User: The target is an ASCH domain-containing protein from the Microgenomates group, possibly a single domain of it.

Target sequence: MNKIPVLPQKFPYNEMLLRGQRQFETRNWSWSYRGSILLYTSSTNVRSVCQGYGYDPKEYPHQMIVAKAVLTDVRVLTKKEIALAFRQLNPGISNMEVSDYIRYGIMEDRIFPADLGFFFAELTRIKPAEVDYPRGAINMFWLRGSAAKTFLK

Starting binder sequence: MREQLKKMVKEQYLFRMEDQVGYPKDTLENRLKKVIKKRKEYKKKEKKLKKKIKKDEDNPDVEYFSMGDGMDEMFDVNIEVLKELLE

Co-folded model of the target and the binder:
């Protein structure tokens, strides 16, 4: 069966992956899937990250698939990777230490810490493409049939 | 239950306890309560999603799928690890 998963994320996180400003995606859930994957940028912007990196959200696609990749690994991040991700996601917090980030993760009302890394190979910018985003989708959704075939080449 | 994932999650909780940000045992108890409560909320959302997936079977181009795949595993692993650490 031809199908491919779509992984949604807020702006500018996919653009940062494409530019090499991030090396992995972070999530608070594990996943057994490995293989081709599409990266989707939602309508939501992370203002602090946009300001810290100089992104003007109006200049970038939203509510569109913007990249394709191969999901090669999903695993718990090391202490060094957590610290790296924290610094990359919180520009302008120069005096905050890793211990503060861990405290934030524990003290926030999240199900789990956002401590799993999703790792990609063959990350490729594509022409932004609209997709029927299923209302109420959580974590990710799948394209199949003719829609999926468009991206599998 | 995946033993490698459990080991890594346990190491992450231990790392947080060792980092000395005021990570006391009552924080682990509160975390366990929150995880159990969120599992109940997650199951309600999963029931709603299963109804939507059944309706979307008439739409061959889009499929919800894995709301439960990774989340159920993470709930199981985190609950087990938290219970072990609280002993």
């Amino acid at each position: 069966m031809n199908k491919i998963p779509v992984l949604p994320q807020k702006f500018p996180y996919n653009e940062m992956l494409l530019r090499g400003q991030r090396q992995f995606e972070t999530r608070n859930w594990s996943w057994s899937y490995r293989g081709s994957i599409l990266l989707y940028t939602s309508s939501t912007n992370v203002r602090s990250v946009c300001q810290g990196y100089g992104y003007d959200p109006k200049e970038y696609p939203h509510q569109m698939i913007v990249a394709k990749a191969v999901l090669t690994d999903v695993r718990v991040l090391t202490k060094k990777e957590i610290a790296l991700a924290f610094r990359q996601l919180n520009p302008g917090i120069s005096n905050m230490e890793v211990s503060d980030y861990i405290r934030y993760g524990i003290m926030e009302d999240r199900i789990f810490p956002a401590d799993l890394g999703f790792f990609f190979a063959e990350l490729t910018r594509i022409k932004p493409a609209e997709v029927d985003y299923p209302r109420g989708a959580i974590n990710m959704f799948w394209l199949r049939g003719s829609a999926a075939k468009t991206f599998l080449k | 239950m995946r033993e490698q994932l459990k080991k890594m999650v346990k190491e992450q909780y231990l790392f947080r306890m060792e980092d000395q940000v005021g990570y006391p045992k009552d924080t682990l108890e509160n975390r366990l309560k929150k995880v159990i409560k969120k599992r109940k909320e997650y199951k309600k959302k999963e029931k709603k999603l299963k109804k939507k997936i059944k309706k979307d079977e008439d739409n061959p181009d889009v499929e919800y799928f894995s709301m439960g795949d990774g989340m159920d595993e993470m709930f199981d692993v985190n609950i087990e690890v938290l219970k072990e650490l609280l002993e």

All structures here are computed, so every effect on binding is a prediction rather than a measurement.

What does K52T do in the binder's second helix?

Expert: This variant is expected to bind about as well as the start. Neither can be placed reliably on the target, so no contact can be assigned to the lysine or the threonine. The start remains the working design.

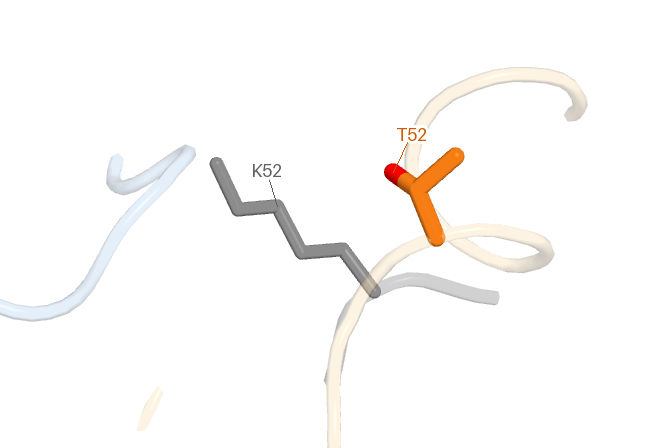
K52T, with no target residue near enough to draw; close-ups show old side chains in gray, new ones in orange and target residues in blue. In every panel, a dashed line is a polar contact in that particular model; a bond that most other predictions lack is treated as absent in the text.

User: What about N78R, in the third helix?

Expert: Expected binding is essentially unchanged. The arginine forms a salt bridge with target D115, but this pairing brings no evident gain over the unsettled start, and the edit is dropped.

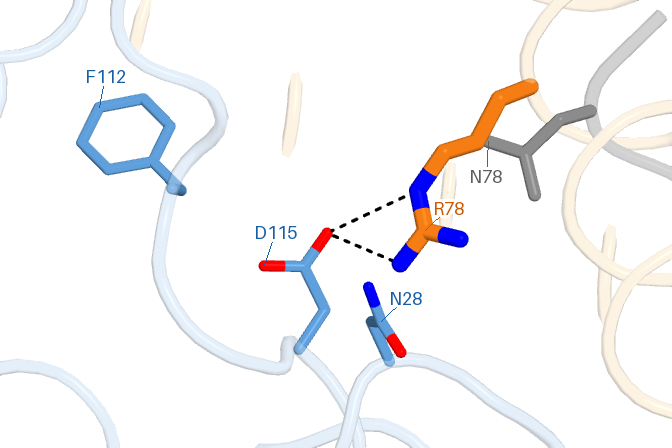
N78R with target N28, F112 and D115.

User: And R2K and R16K in the first helix, with E63L in the strand?

Expert: The variant should be neither a stronger nor a weaker binder. Its placement is still uncertain, so it says little about these positions, and none of the edits stays.

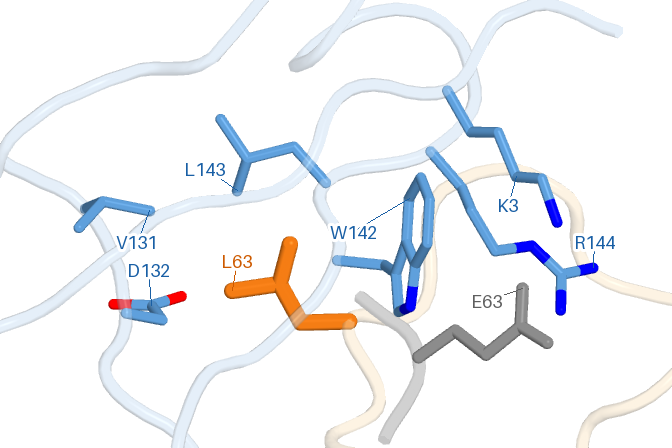
E63L with target K3, W142, L143 and R144.

User: What happens with N78L?

Expert: No real change in binding is expected. A hydrophobic side chain here leaves the binder's position on the target unresolved, and N78 stays.

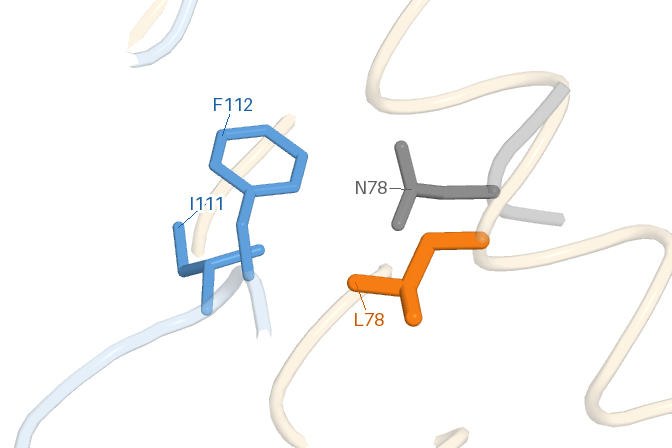
N78L with target I111 and F112.

User: How does L5Q fare, in the first helix?

Expert: It is expected to be a stronger binder, and it becomes the working design. The binder now takes a defined position on the target. The polar Q5 only grazes target S30 and L116, so its own contacts do not explain the gain.

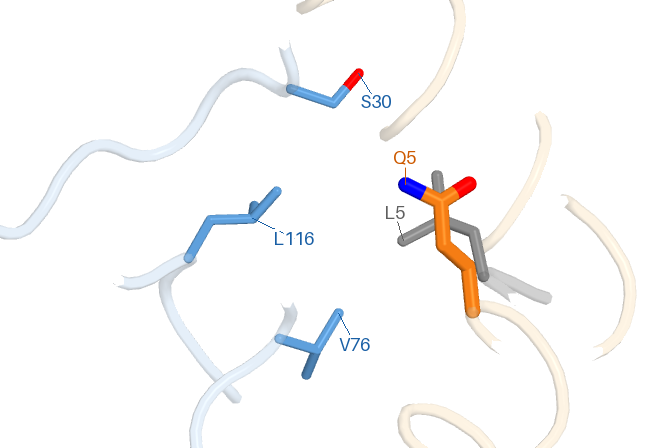
L5Q with target S30, V76 and L116.

User: What about Y13M in the first helix, Y23L in a loop and E63Y?

Expert: A much weaker binder is expected, and the edits are discarded. In the working design, binder Y13 packs against target I106 and P113, and binder Y23 against Y104 and M107. Binder E63 forms salt bridges with target K3 and R144 and pairs its backbone with W142. Removing the rings and the charge together leaves no reliable placement, and the blame cannot be divided.

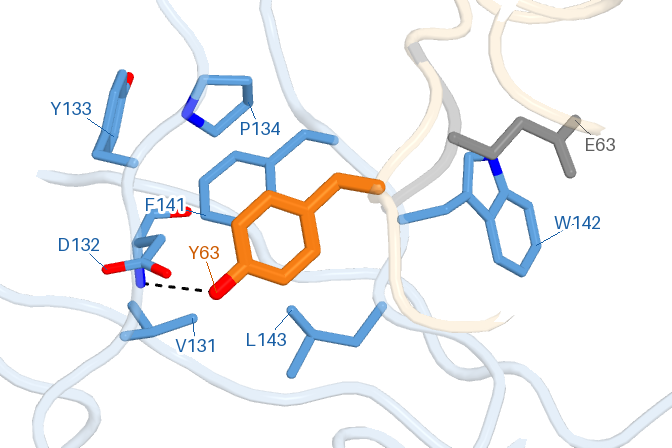
E63Y with target V131, D132, F141 and W142.

User: Suppose the strand takes E63R and Y64T?

Expert: This variant is expected to be a far weaker binder, so the working design stands. Binder Y64 rests on target P134 and R135, a surface that threonine would cover poorly. Arginine at 63 would bring positive charge toward target K3 and R144. Either could explain why the binder no longer settles in place.

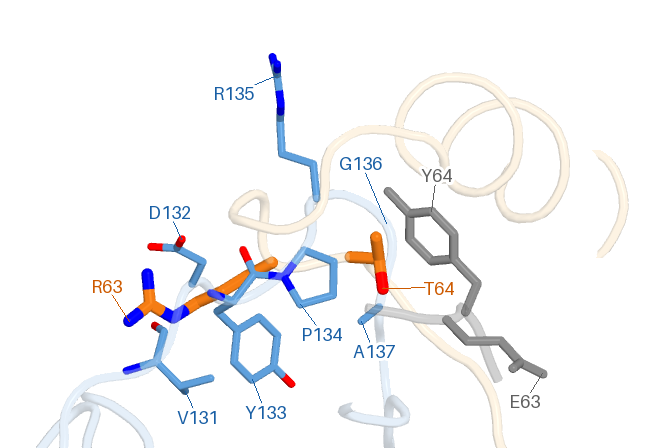
E63R and Y64T laid onto the earlier pose, with target Y133, P134 and R135.

User: What comes of R31Q in the second helix, Y64R, and F75Y in the third helix?

Expert: The expectation is a weaker binder, and the edits are dropped. Binder R31 hydrogen-bonds to the backbone of target I106 and R110, while the shorter glutamine bonds to I111 instead. R64 keeps the tyrosine's hydrogen bond to the target R135 backbone but loses its packing. Y75 retains target F112 but not I111, and binder Y23 leaves target Y104. The scattered loss of packing may be the cost.

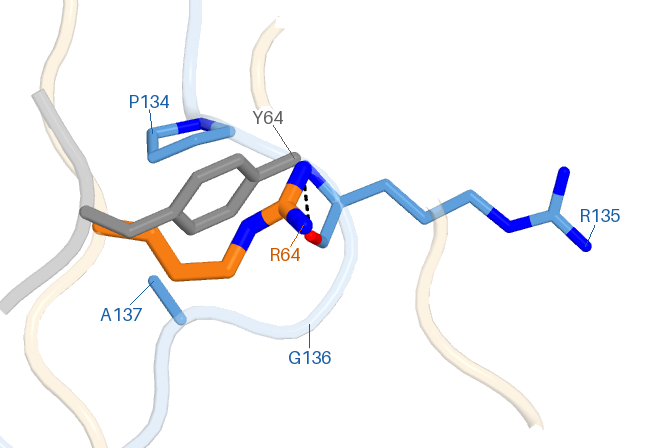
Y64R with target P134, R135, G136 and A137.

User: And F15L alone, in the first helix?

Expert: It is expected to be a weaker binder, so F15 stays. The phenylalanine lies against target K79 and I102, whereas leucine reaches only I102. Binder R16 also loses its hydrogen bond to target I102, and binder D19 its packing on R103, despite a new salt bridge from binder K34 to target D109. The larger ring probably helps seat this helix.

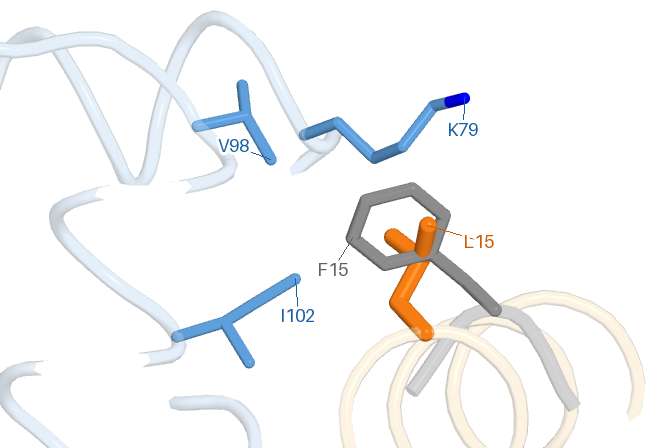
F15L with target K79, V98 and I102.

User: What do E63V and Y64D do?

Expert: They are expected to make a weaker binder and are not kept. Valine cannot form the glutamate's salt bridges to target K3 and R144, and aspartate lacks the ring that covers target P134. The variant has no dependable placement, and either edit could be responsible.

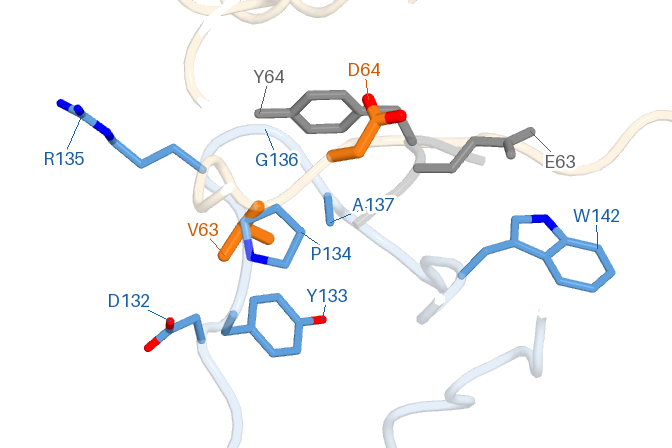
E63V and Y64D laid onto the earlier pose, with target P134, R135 and W142.

User: How about N59H and P60S, in the loop before the strand, with F75L?

Expert: Here a weaker binder is expected, leaving the working design as it is. H59 loses the asparagine's faint contact with target D132 and R144, while S60 preserves the proline's backbone hydrogen bond to R144. L75 touches target F112 but no longer I111. Binder F15, E73 and M74 also lose contacts, suggesting looser seating of the first and third helices.

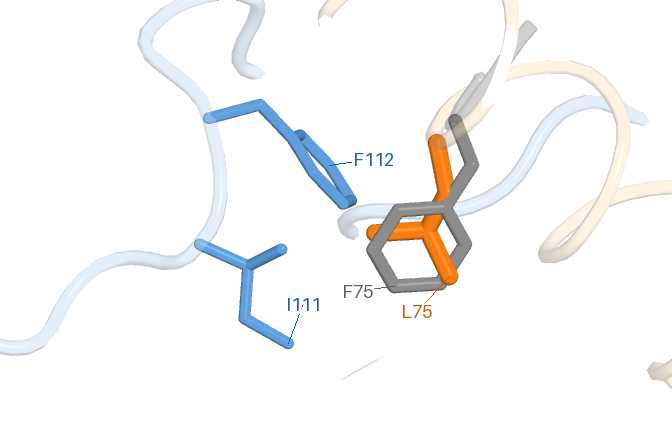
F75L with target I111 and F112.

User: What about P60Q and E63Y, with F65S just past the strand?

Expert: This variant is expected to be a much weaker binder and is set aside. Binder F65 packs against target W29, W31 and M140, a hydrophobic patch that a small polar serine would leave exposed. The charge at 63 goes too, as does the proline beside target R144. No clear placement survives, and no edit can be singled out.

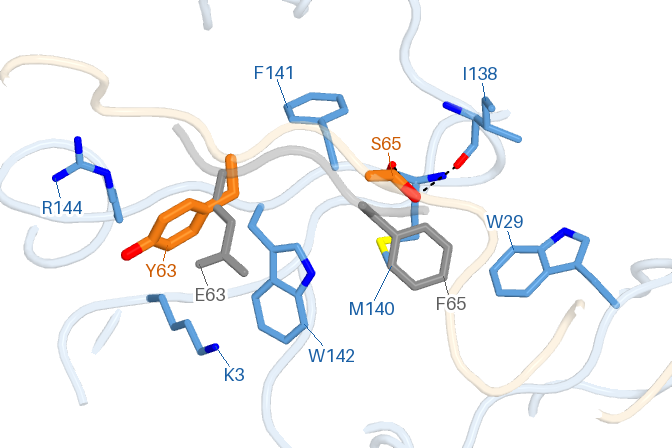
E63Y and F65S with target K3, W29, M140, W142 and R144.

User: And Q20A in a loop, F65I, and M67P in the third helix?

Expert: Together they are expected to give a stronger binder, and all enter the working design. I65 gives up target W29 but keeps W31 and M140, adds F141 and W142, and pairs its backbone with M140. Isoleucine favors extended backbones, so it may prolong the strand pairing. P67 keeps the methionine's contact with target W29 but not N139.

A20 touches target R103, where glutamine had no steady contact, while binder D19 loses its salt bridge to R103 and binder L49 leaves target I138. The credit belongs to the combination.

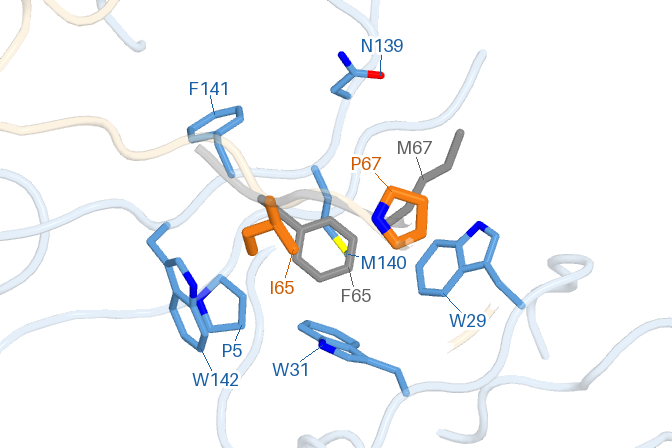
F65I and M67P with target W29, W31, M140, F141 and W142.

User: What is the effect of R16P with E63D?

Expert: A far weaker binder is expected, and neither edit stays. Binder R16 packs on target I102 and P113 and hydrogen-bonds to their backbone, whereas proline only touches R103 and may disrupt its own helix. D63 retains the glutamate's pairing with target W142 and its salt bridge to R144. That makes R16P the likelier cause, though it is not tested alone.

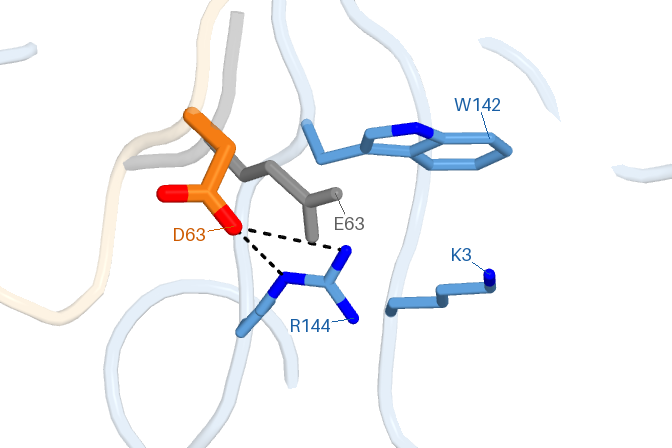
E63D with target K3, W142 and R144.

User: What about Y13D, with K38V in the second helix?

Expert: The pair is expected to make a much weaker binder and is rejected. Binder Y13 covers target P113, and binder K38 lies against target I111. Aspartate would put charge against a nonpolar ring and valine has less reach, so either might account for the loss of a defined placement.

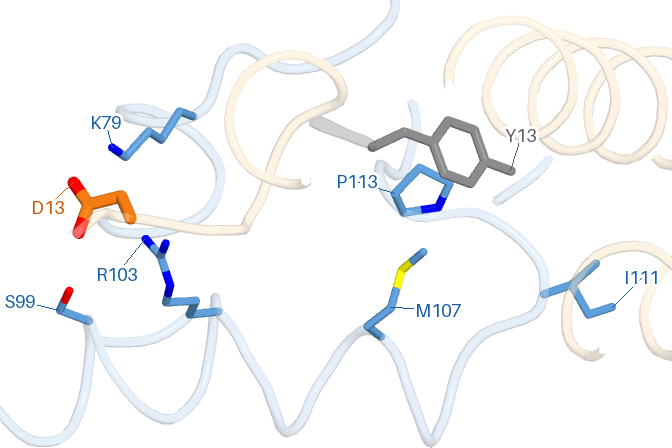
Y13D laid onto the earlier pose, with target M107, I111 and P113.

User: How do L49F in the second helix and M74S in the third fare?

Expert: The variant is expected to be a far weaker binder, so both are dropped. Binder L49 only brushes target N139, but M74 nestles among target W29, S30, F112 and L116. Serine cannot fill that largely hydrophobic space, which may be why the placement becomes uncertain, although the bulkier F49 could contribute.

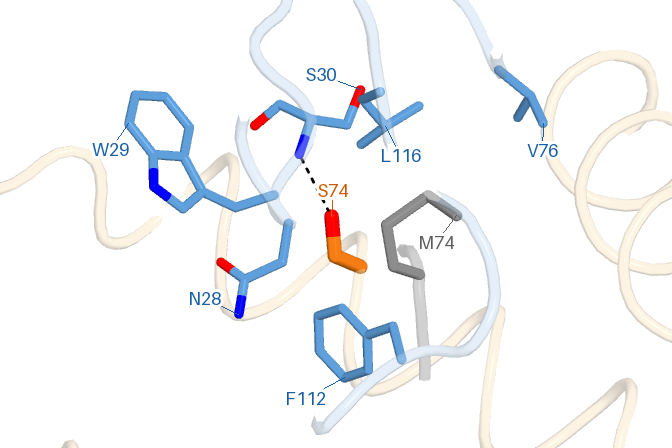
M74S with target W29, S30, F112 and L116.

User: And D61E, in the loop before the strand?

Expert: This one is expected to be a stronger binder and becomes the working design. Like aspartate, glutamate pairs its backbone with target R144 and packs on A147. It also packs on R144 and hydrogen-bonds to S146 and to the backbone of S146 and A147. The extra carbon probably lets its carboxylate reach the start of that target helix, where free backbone NH groups suit a negative charge.

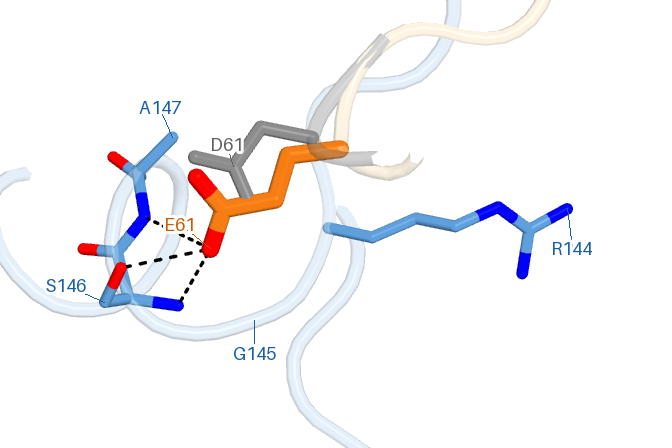
D61E with target R144, G145, S146 and A147.

User: What does Y64E do by itself?

Expert: It is expected to give a weaker binder, so Y64 stays. In the working design the tyrosine packs on target N139. Glutamate touches A137 instead, and binder E61 loses its hydrogen bond to the target A147 backbone. A broad ring seems to suit this loop better than a flexible charged side chain.

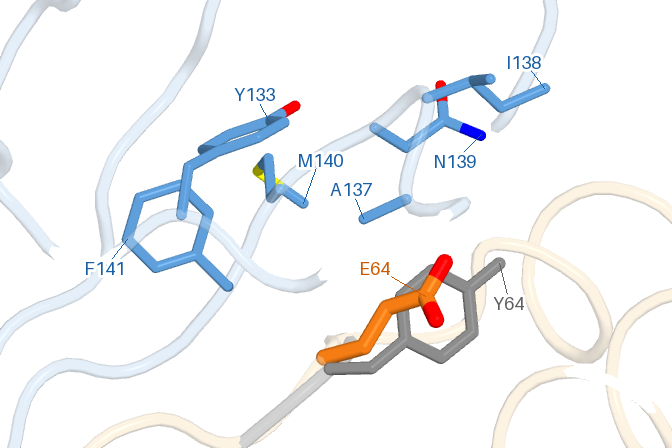
Y64E with target A137, I138 and N139.

User: What about V9F in the first helix, with D58S in the loop before the strand?

Expert: A stronger binder is expected, and both join the working design. Valine touches only target V76, while phenylalanine extends across V76, P113 and A114. Neither residue at 58 contacts the target steadily, though binder N59 gains packing on target D132. Fuller hydrophobic coverage by F9 is a plausible reason, but the edits are not separated.

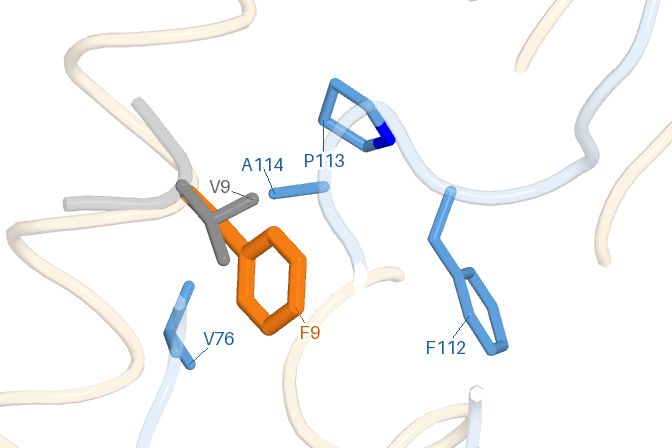
V9F with target V76, F112, P113 and A114.

User: Which design is best overall?

Expert: The latest working design, which carries L5Q, V9F, Q20A, D58S, D61E, F65I and M67P. It is expected to be a much stronger binder than the start, and its modeled interface is well defined.

Final binder sequence: MREQQKKMFKEQYLFRMEDAVGYPKDTLENRLKKVIKKRKEYKKKEKKLKKKIKKDESNPEVEYISPGDGMDEMFDVNIEVLKELLE

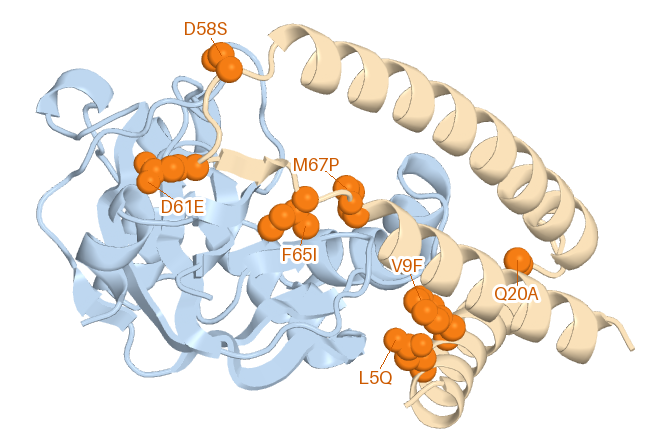
The final complex, with the target in pale blue, the binder in pale orange and side chains that differ from the start as orange spheres.

User: What does this target want from a binder?

Expert: The predictions favor an extended segment pairing with the backbone of target M140, W142 and R144. Along it, they favor binder E61 reaching target S146, an acidic residue at 63 facing R144, a ring at 64, and a hydrophobic residue such as isoleucine at 65 against W31 and F141.

They also favor broad packing by the helices. Aromatic binder residues at 9, 13 and 15 cover target V76, P113 and K79, while binder M74 and F75 meet the patch around F112. Long arginines at binder 16 and 31 supply hydrogen bonds to the target backbone. Glutamine is preferred to leucine at 5, for reasons the contacts leave unclear.

The predictions argue against shrinking F15 to leucine or replacing Y64 with glutamate. Less certainly, since these come with other edits, they discourage removing the charge at 63, proline at 16, and small polar or charged residues at 13, 65 and 74.